Scientist: The starting design is a 67-residue minibinder against an isochorismatase from Betaproteobacteria.

Target: MLIDSKRSTVLMIDLQTRLLPALNNTDEVLANNIWLAGLAHDMAIPTLISEHCVDKIGATHEEIMTAAPQAKIVQKQNFSVFSAGVLTKDNLQQANQIIISGIEAHICVLQTAFDLCAHGYEVFVVADAVSSRRQRDVELGLARMQTSGCQIVSREMIAFEWLGSANNPQFKEIHKKYIR

Starting binder: GPRKPAFMIQWSIPLADPADGRRQYAATMAEIESLKKAVAEKYEIVVKESEKGDVLYVRAYAYVRPN

Computed backbone of the complex, before any changes:
């Protein structure tokens, strides 16, 4: 079950200004999410960005918004984006493959991934684009999601699977900008 | 203070190309009408627009309907 660019939506969870500094690897996970957001934008893959309690936690980091200037933003109060009631077929652009990144891996990411899997979506968790305050919780969250039917991927796996082959018209541009 | 929406969805529409901006706006409003129908029993949808720079922001706020 490879990732198909025609059936994918990226869901970036709660990468908000007041949450980011507490992560065990803030700079790395932020850079990887900017990379993923830019890749999805350049390849015309729909992106949905969730924000939890924005009045208290702040907005999504500005560099992510710069990389994905047309991403939809969903503001919610629930831990799971799914249980907030906002993940409709329209909001997911009729995608059945959901590419999940963001924070925290063991809370909002995990709960959203489980809800999506329970509702028949193919869920791909981007291991190098998720984080938590403690690395142990990242490891436990990823392990639990994997045994529950979520697929664990890296950001480069996504890029090459979306491209499909060297014959993709965007291959040279995407490879130069994101892979090198 | 003011009542809090259960959720909000925001679209960002670039305005640099007016024809493309009009196309995206029409698509956004169609998506909002579909949302209104899909959640009509549970939520009232209030739509607000604002421009900042060369981007039009369209925001759909969902409020829980009274019984």
């Amino acid at each position: 079950m490879l990732i198909d660019s025609k059936r994918s939506t990226v869901l970036m969870i709660d990468l908000q200004t007041r949450l980011l500094p507490a992560l065990n690897n803030t700079d790395e996970v932020l850079a990887n999410n900017i990379w993923l957001a830019g890749l999805a934008h350049d390849m015309a893959i729909p992106t949905l960005i969730s924000e939890h309690c924005v009045d208290k936690i702040g907005a999504t980091h500005e560099e992510i918004m710069t990389a994905a200037p047309q991403a939809k933003i969903v503001q919610k109060q629930n831990f799971s984006v799914f249980s907030a009631g906002v993940l409709t077929k329209d909001n997911l652009q009729q995608a059945n493959q959901i590419i999940i990144s963001g924070i925290e891996a063991h809370i909002c990411v995990l709960q959203t991934a489980f809800d999506l899997c329970a509702h028949g979506y193919e869920v791909f968790v981007v291991a190098d684009a998720v984080s938590s305050r403690r690395q142990r919780d990242v490891e436990l969250g990823l392990a639990r999601m994997q045994t529950s039917g979520c697929q664990i991927v890296s950001r480069e796996m996504i890029a090459f699977e979306w491209l499909g082959s060297a014959n993709n018209p965007q291959f040279k541009e995407i490879h130069k900008k994101y892979i090198r | 203070g003011p009542r809090k929406p259960a959720f909000m969805i925001q679209w960002s529409i670039p305005l640099a190309d007016p024809a493309d901006g009009r196309r995206q706006y029409a698509a956004t409003m169609a998506e909002i009408e579909s949302l209104k129908k899909a959640v009509a029993e549970k939520y009232e949808i209030v739509v607000k627009e604002s421009e900042k720079g060369d981007v039009l922001y369209v925001r759909a706020y969902a409020y829980v309907r009274p019984n």

How does it sit?

Colleague: Every structure and outcome here is a prediction, untested by experiment. The binder's first strand pairs with a target strand, Met8 and Gln10 making backbone hydrogen bonds to target Gln75 and Ile73. Alongside, Phe7 rests on target Val86, Ile9 on target Lys72 and Val74, and Trp11 on that same lysine. From the binder's first helix, Glu31 forms a salt bridge with target Lys72 and leans on target Asp90.

Scientist: What comes of giving the binder tyrosine in place of both Phe7 and Trp11, and lysine in place of Arg23?

Colleague: It ranks about the same, so the start remains the incumbent, the design each trial builds on. Tyr7 extends its contact to target Ala84 and Gly85, Tyr11 still covers target Lys72, and position 23 stays off the interface. The added contact brings no net benefit.

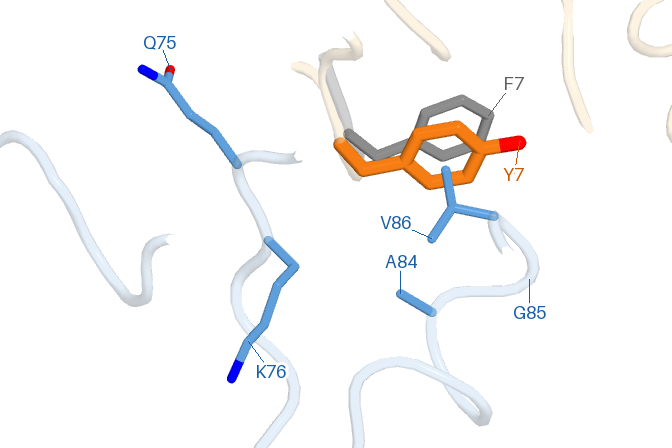
Tyrosine (orange) in place of binder Phe7 (gray), with target Ala84, Gly85 and Val86 among the residues in blue. The close-ups each come from a single predicted structure, whose polar contacts are dashed; the description keeps to bonds found in a majority of the models.

Scientist: And aspartate in place of both Ser12 and Glu31?

Colleague: That ranks far worse, with no reliable placement on the target. Ser12 only grazes the target loop around Gln70. Aspartate keeps Glu31's charge but may be too short for target Lys72, though either substitution could be responsible.

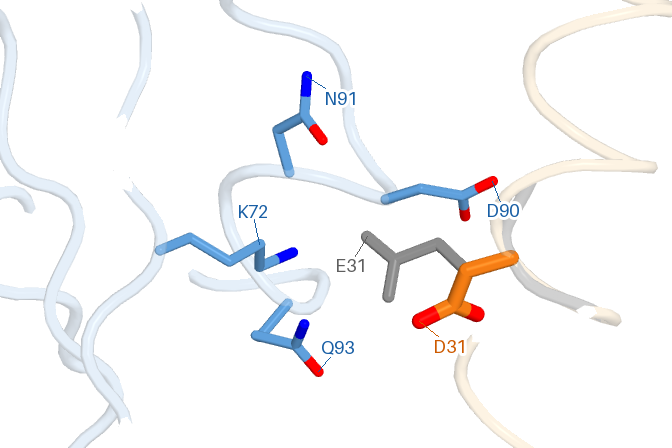
Aspartate in place of binder Glu31, overlaid on the incumbent's pose, with target Lys72 and Asp90.

Scientist: What about serine in place of Phe7 and histidine in place of Glu31?

Colleague: Predicted affinity is much lower, and the pose is uncertain. Serine lacks the ring that covers target Val86, and mostly neutral histidine is probably a poor partner for target Lys72.

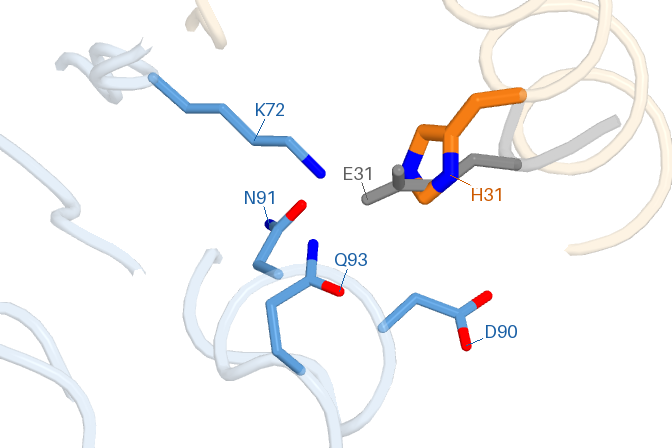
Histidine in place of binder Glu31, with target Lys72 and Asp90.

Scientist: Suppose histidine in place of Glu31 comes with valine in place of Ile9?

Colleague: This too ranks far worse, without a dependable pose. Both original side chains touch target Lys72, so the pair may weaken packing and charge pairing at one spot.

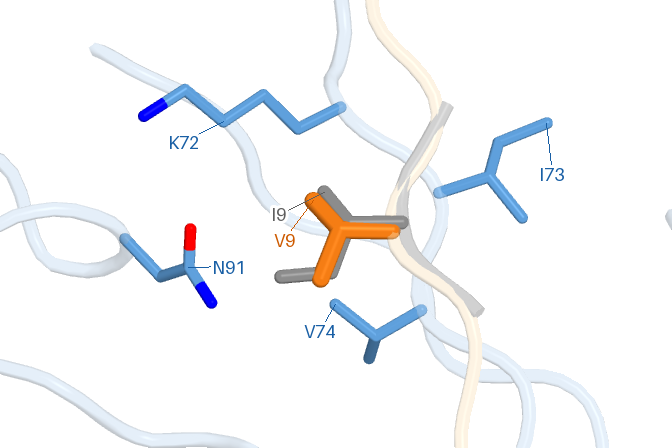
Valine in place of binder Ile9, with target Lys72 and Val74.

Scientist: How about phenylalanine in place of Ser12 and valine in place of Pro14?

Colleague: By the model, it is less likely to bind. Phe12 lies against target Pro69 and Gln70, which serine only brushes, and Val14 keeps proline's contact with that glutamine. These contacts don't explain the drop.

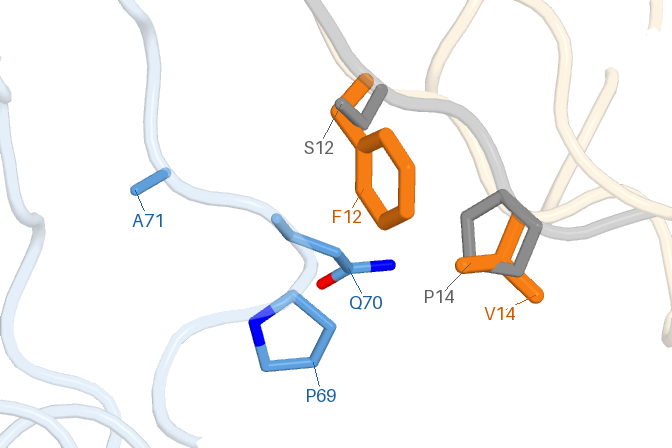
Phenylalanine and valine in place of binder Ser12 and Pro14, with target Pro69, Gln70 and Ala71.

Scientist: Tyrosine in place of Phe7, with threonine in place of Met8?

Colleague: The ranking hardly moves, and the incumbent stays. Tyr7 again reaches target Ala84 and Gly85. Thr8 keeps the backbone pairing with target Gln75 and trades methionine's packing for a hydrogen bond. Binder Tyr43 and Arg59 gain hydrogen bonds too, while Gln10 loses its packing against target Ile73. The gains and losses may cancel.

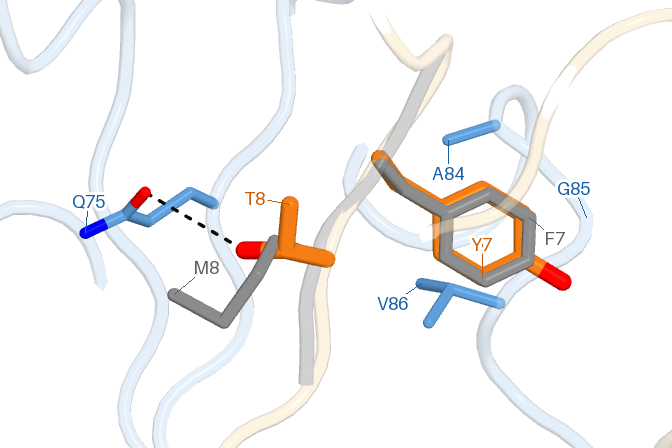
Tyrosine and threonine in place of binder Phe7 and Met8, with target Gln75 and Val86.

Scientist: What follows from tyrosine in place of Ala6 and lysine in place of Gln10?

Colleague: Predicted affinity falls sharply, and no clear pose emerges. Ala6 skims target Gln75 through Gln77, while Gln10 lies on target Ile73. A bulky ring might disturb the strand pairing, but this trial cannot separate the substitutions.

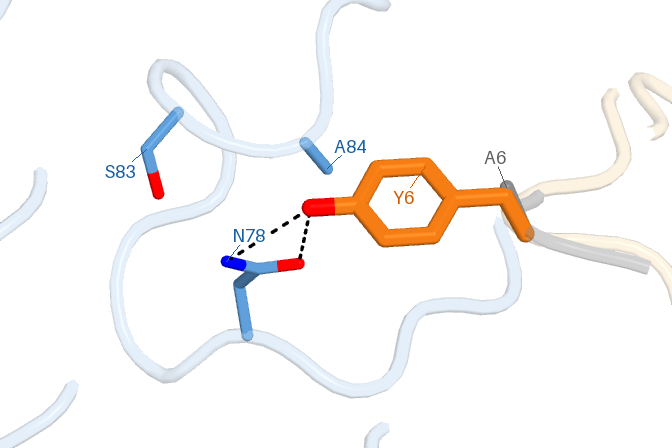
Tyrosine in place of binder Ala6, with target Asn78, Ser83 and Ala84.

Scientist: And glutamate in place of Ala6 with arginine in place of Gln10?

Colleague: It ranks about level and isn't kept. Glu6 stays marginal, and Arg10 preserves the backbone bond and packing with target Ile73, though binder Gln24 loses its hydrogen bond to target Gln70. Positive charge at position 10 is therefore tolerable, at least alongside Glu6.

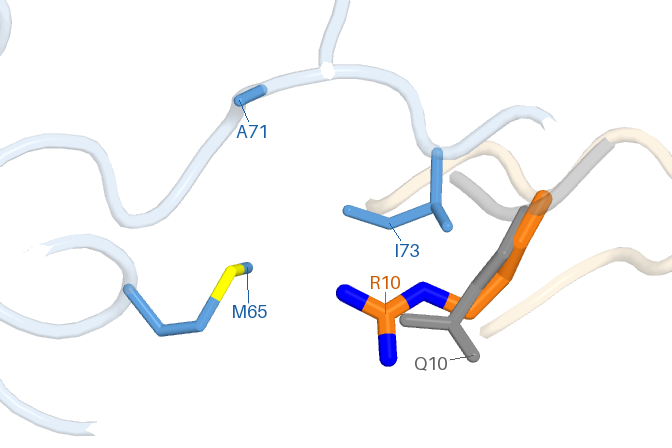
Arginine in place of binder Gln10, with target Met65, Ala71 and Ile73.

Scientist: Phenylalanine in place of Met8, and asparagine in place of Glu31?

Colleague: The model finds binding far less likely and cannot place the binder reliably. Short, neutral asparagine cannot form the salt bridge to target Lys72, and a rigid ring may fit target Gln75 less well than flexible methionine.

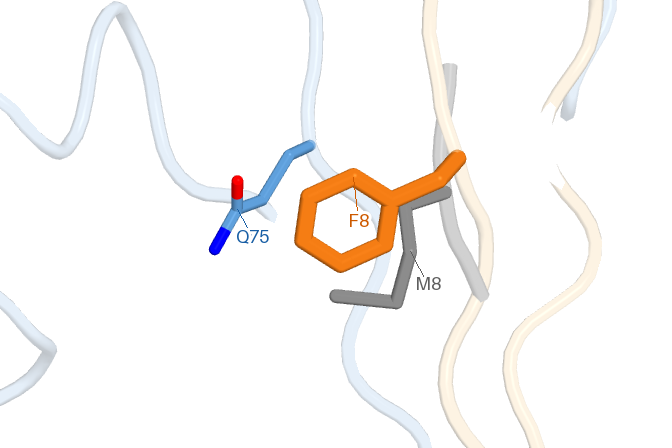
Phenylalanine in place of binder Met8, with target Gln75.

Scientist: What of threonine in place of Met8 and glutamine in place of Glu31?

Colleague: That ranks worse. Thr8 again hydrogen-bonds to target Gln75, but Gln31 offers target Lys72 a hydrogen bond instead of a salt bridge, and Ile9 slips off target Val74. Since Thr8 is tolerated alongside Tyr7, the missing charge is the likelier cause.

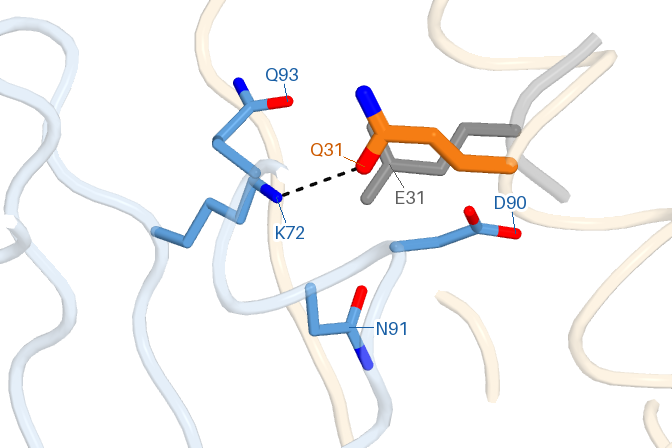
Glutamine in place of binder Glu31, with target Lys72 and Asp90.

Scientist: How do leucine in place of Lys4, serine in place of Gln10 and threonine in place of Ser34 fare?

Colleague: Together they rank far worse, leaving the pose unresolved. Leucine cannot keep Lys4's salt bridge with target Asp55, serine offers target Ile73 less surface, and threonine's branch might upset Ser34's hydrogen bond to target Asp90. Any of these could matter.

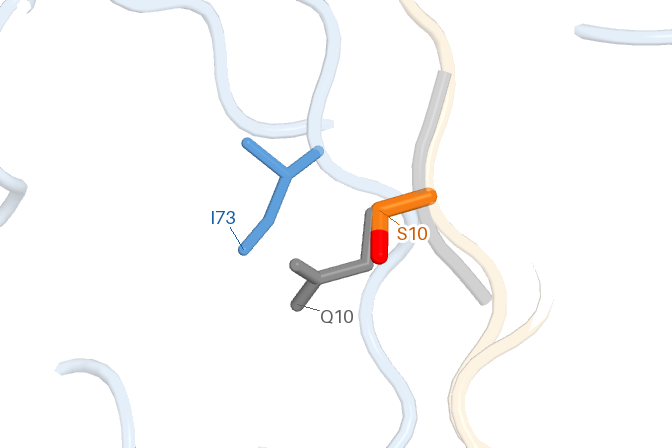
Serine in place of binder Gln10, with target Ile73.

Scientist: Aspartate in place of Trp11, with tryptophan in place of Glu31?

Colleague: Predicted affinity is lower. Asp11 takes over the salt bridge to target Lys72, while Trp31 lies against that lysine and hydrogen-bonds to target Asn91. The acid and ring have traded places, which suggests that the charge's position matters.

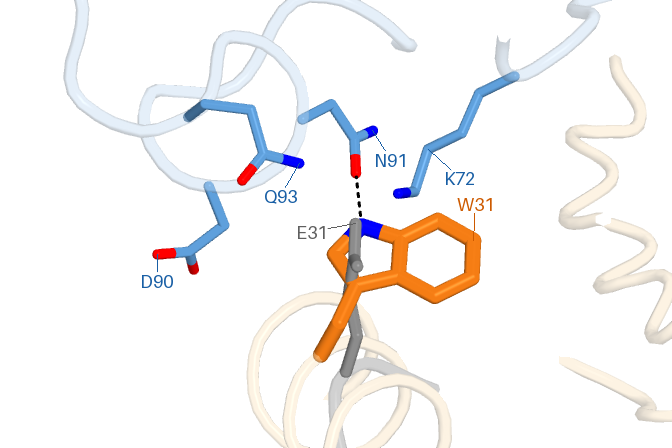
Tryptophan in place of binder Glu31, with target Lys72 and Asn91.

Scientist: What about leucine in place of Ala6 and lysine in place of Trp11?

Colleague: It ranks much worse, with no trustworthy pose. Lys11 would put a positive charge where tryptophan meets target Lys72, so repulsion is plausible, though leucine may contribute.

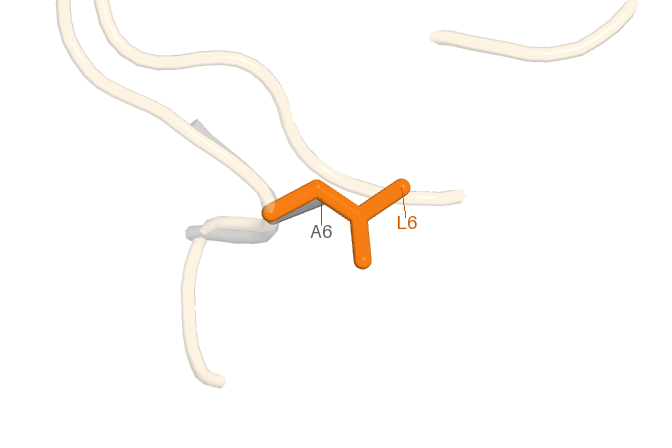
Leucine in place of binder Ala6, overlaid on the incumbent's pose, with no target residue near enough to draw.

Scientist: And glutamine in place of Trp11 with glutamate in place of Ala19?

Colleague: This ranks better, and both substitutions enter the new incumbent. Where tryptophan simply rests on target Lys72, Gln11 hydrogen-bonds to it and to the backbone of target Gln70. Phe7 adds contact with target Ala84, and Ile9 with target Val86 and Asn91, although binder Gln24 loses its hydrogen bond. Glu19 makes no lasting contact, so glutamine's amide, both donor and acceptor, is the likelier contributor, though it isn't tested alone.

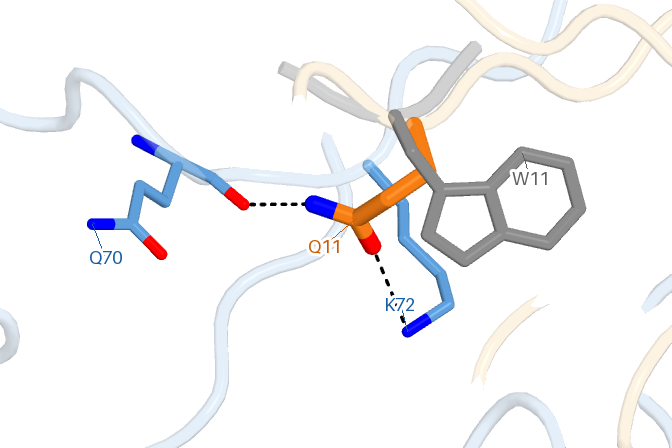
Glutamine in place of binder Trp11, with target Gln70 and Lys72.

Scientist: From there, valine in place of Ile9 and alanine in place of Arg22?

Colleague: Predicted affinity drops steeply, and the placement becomes uncertain. The incumbent's Ile9 nestles among target Lys72, Val74, Val86 and Asn91, whereas Arg22 has no stable target partner. Both trials with Val9 fare badly, suggesting valine underfills that patch, but neither isolates it.

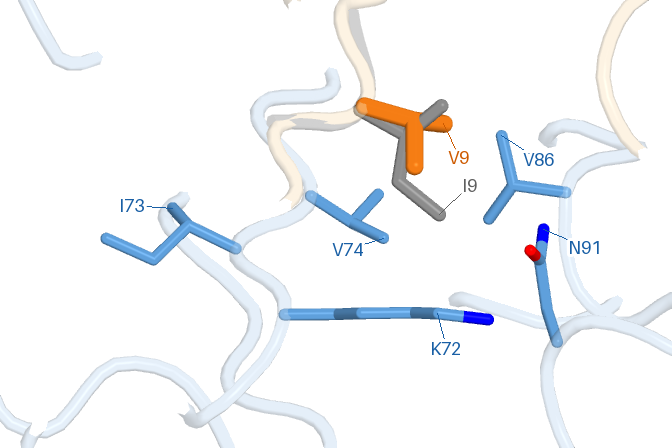
Valine in place of binder Ile9, with target Lys72, Val74, Val86 and Asn91.

Scientist: Arginine in place of Ala6, glutamate in place of Ser12 and threonine in place of Glu31?

Colleague: Binding is far less likely by the model, which settles on no pose. In the incumbent, Ser12 hydrogen-bonds to the backbone of target Pro69, and Glu31 to target Gln93 besides making its salt bridge. Those interactions are probably disrupted, and arginine's share is unknown.

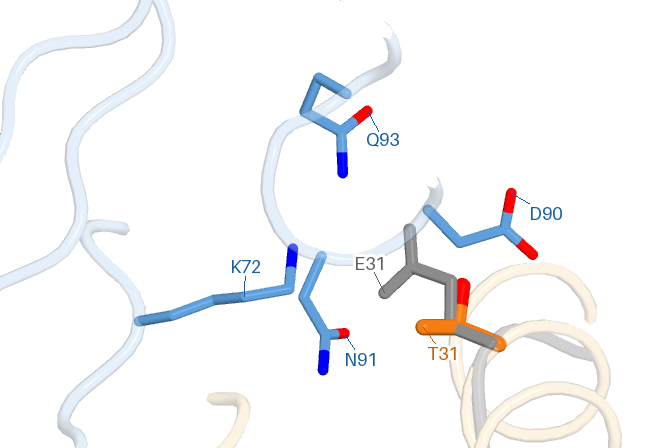
Threonine in place of binder Glu31, overlaid on the incumbent's pose, with target Lys72 and Gln93.

Scientist: What about glutamate in place of Asp20, alanine in place of Gly21 and proline in place of Val64?

Colleague: Predicted affinity is higher, and all three carry forward. None steadily touches the target before or after, but binder Gln24 regains its hydrogen bond to target Gln70. Glutamate and alanine favor helices more than aspartate and glycine, so they may steady the first helix. Pro64, at a third-strand position, could also contribute.

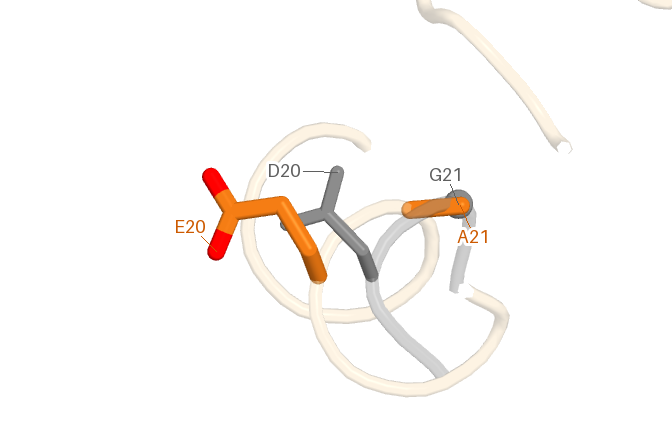
Glutamate and alanine in place of binder Asp20 and Gly21, with no target residue near enough to draw.

Scientist: And lysine in place of both Ala30 and Pro66?

Colleague: It ranks better and becomes the incumbent. Helix position 30 only grazes target Asp90 either way, and loop position 66 stays off the interface. Lys30 might attract that aspartate at a distance, but direct contacts don't account for the gain.

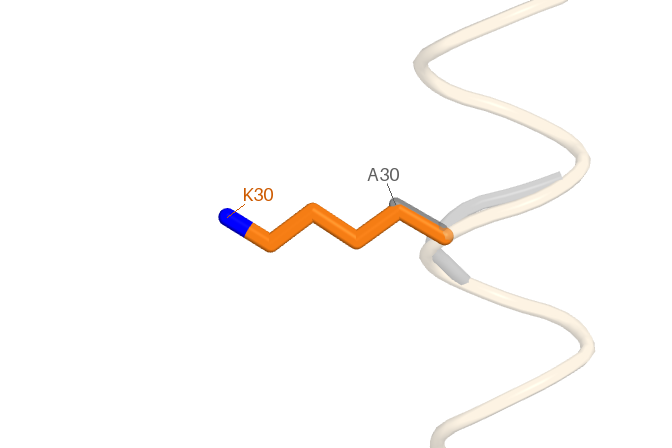
Lysine in place of binder Ala30, with no target residue near enough to draw.

Scientist: Which design is best overall?

Colleague: That one, which ranks far better than the start and has a confidently predicted interface. It carries Gln11, Glu19, Glu20, Ala21, Lys30, Pro64 and Lys66.

Final binder: GPRKPAFMIQQSIPLADPEEARRQYAATMKEIESLKKAVAEKYEIVVKESEKGDVLYVRAYAYPRKN

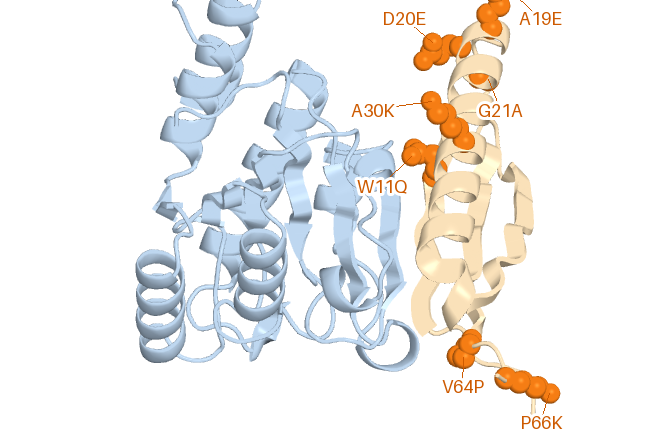
The final complex, with the target pale blue, the binder pale orange and side chains differing from the start as orange spheres.

Scientist: So what does this target want from a binder?

Colleague: The predictions favor a strand whose backbone at positions 8 and 10 pairs with target Gln75 and Ile73, with some freedom in those side chains. They favor an aromatic ring at 7 over target Val86, isoleucine at 9 against target Val74, glutamine at 11 linking target Gln70 and Lys72, and a small serine at 12 beside target Pro69. On the helix, they favor glutamate at 31 for target Lys72, hydrogen bonds from Gln24 and Ser34 to target Gln70 and Asp90, and possibly helix-forming residues away from the interface.

The cautions all come from combined substitutions. Above all, avoid replacing Glu31, since every variant without it ranks worse. Be wary of shrinking Ile9, losing the ring at 7, or introducing lysine at 11, an acid at 12, or tyrosine, leucine or arginine at 6.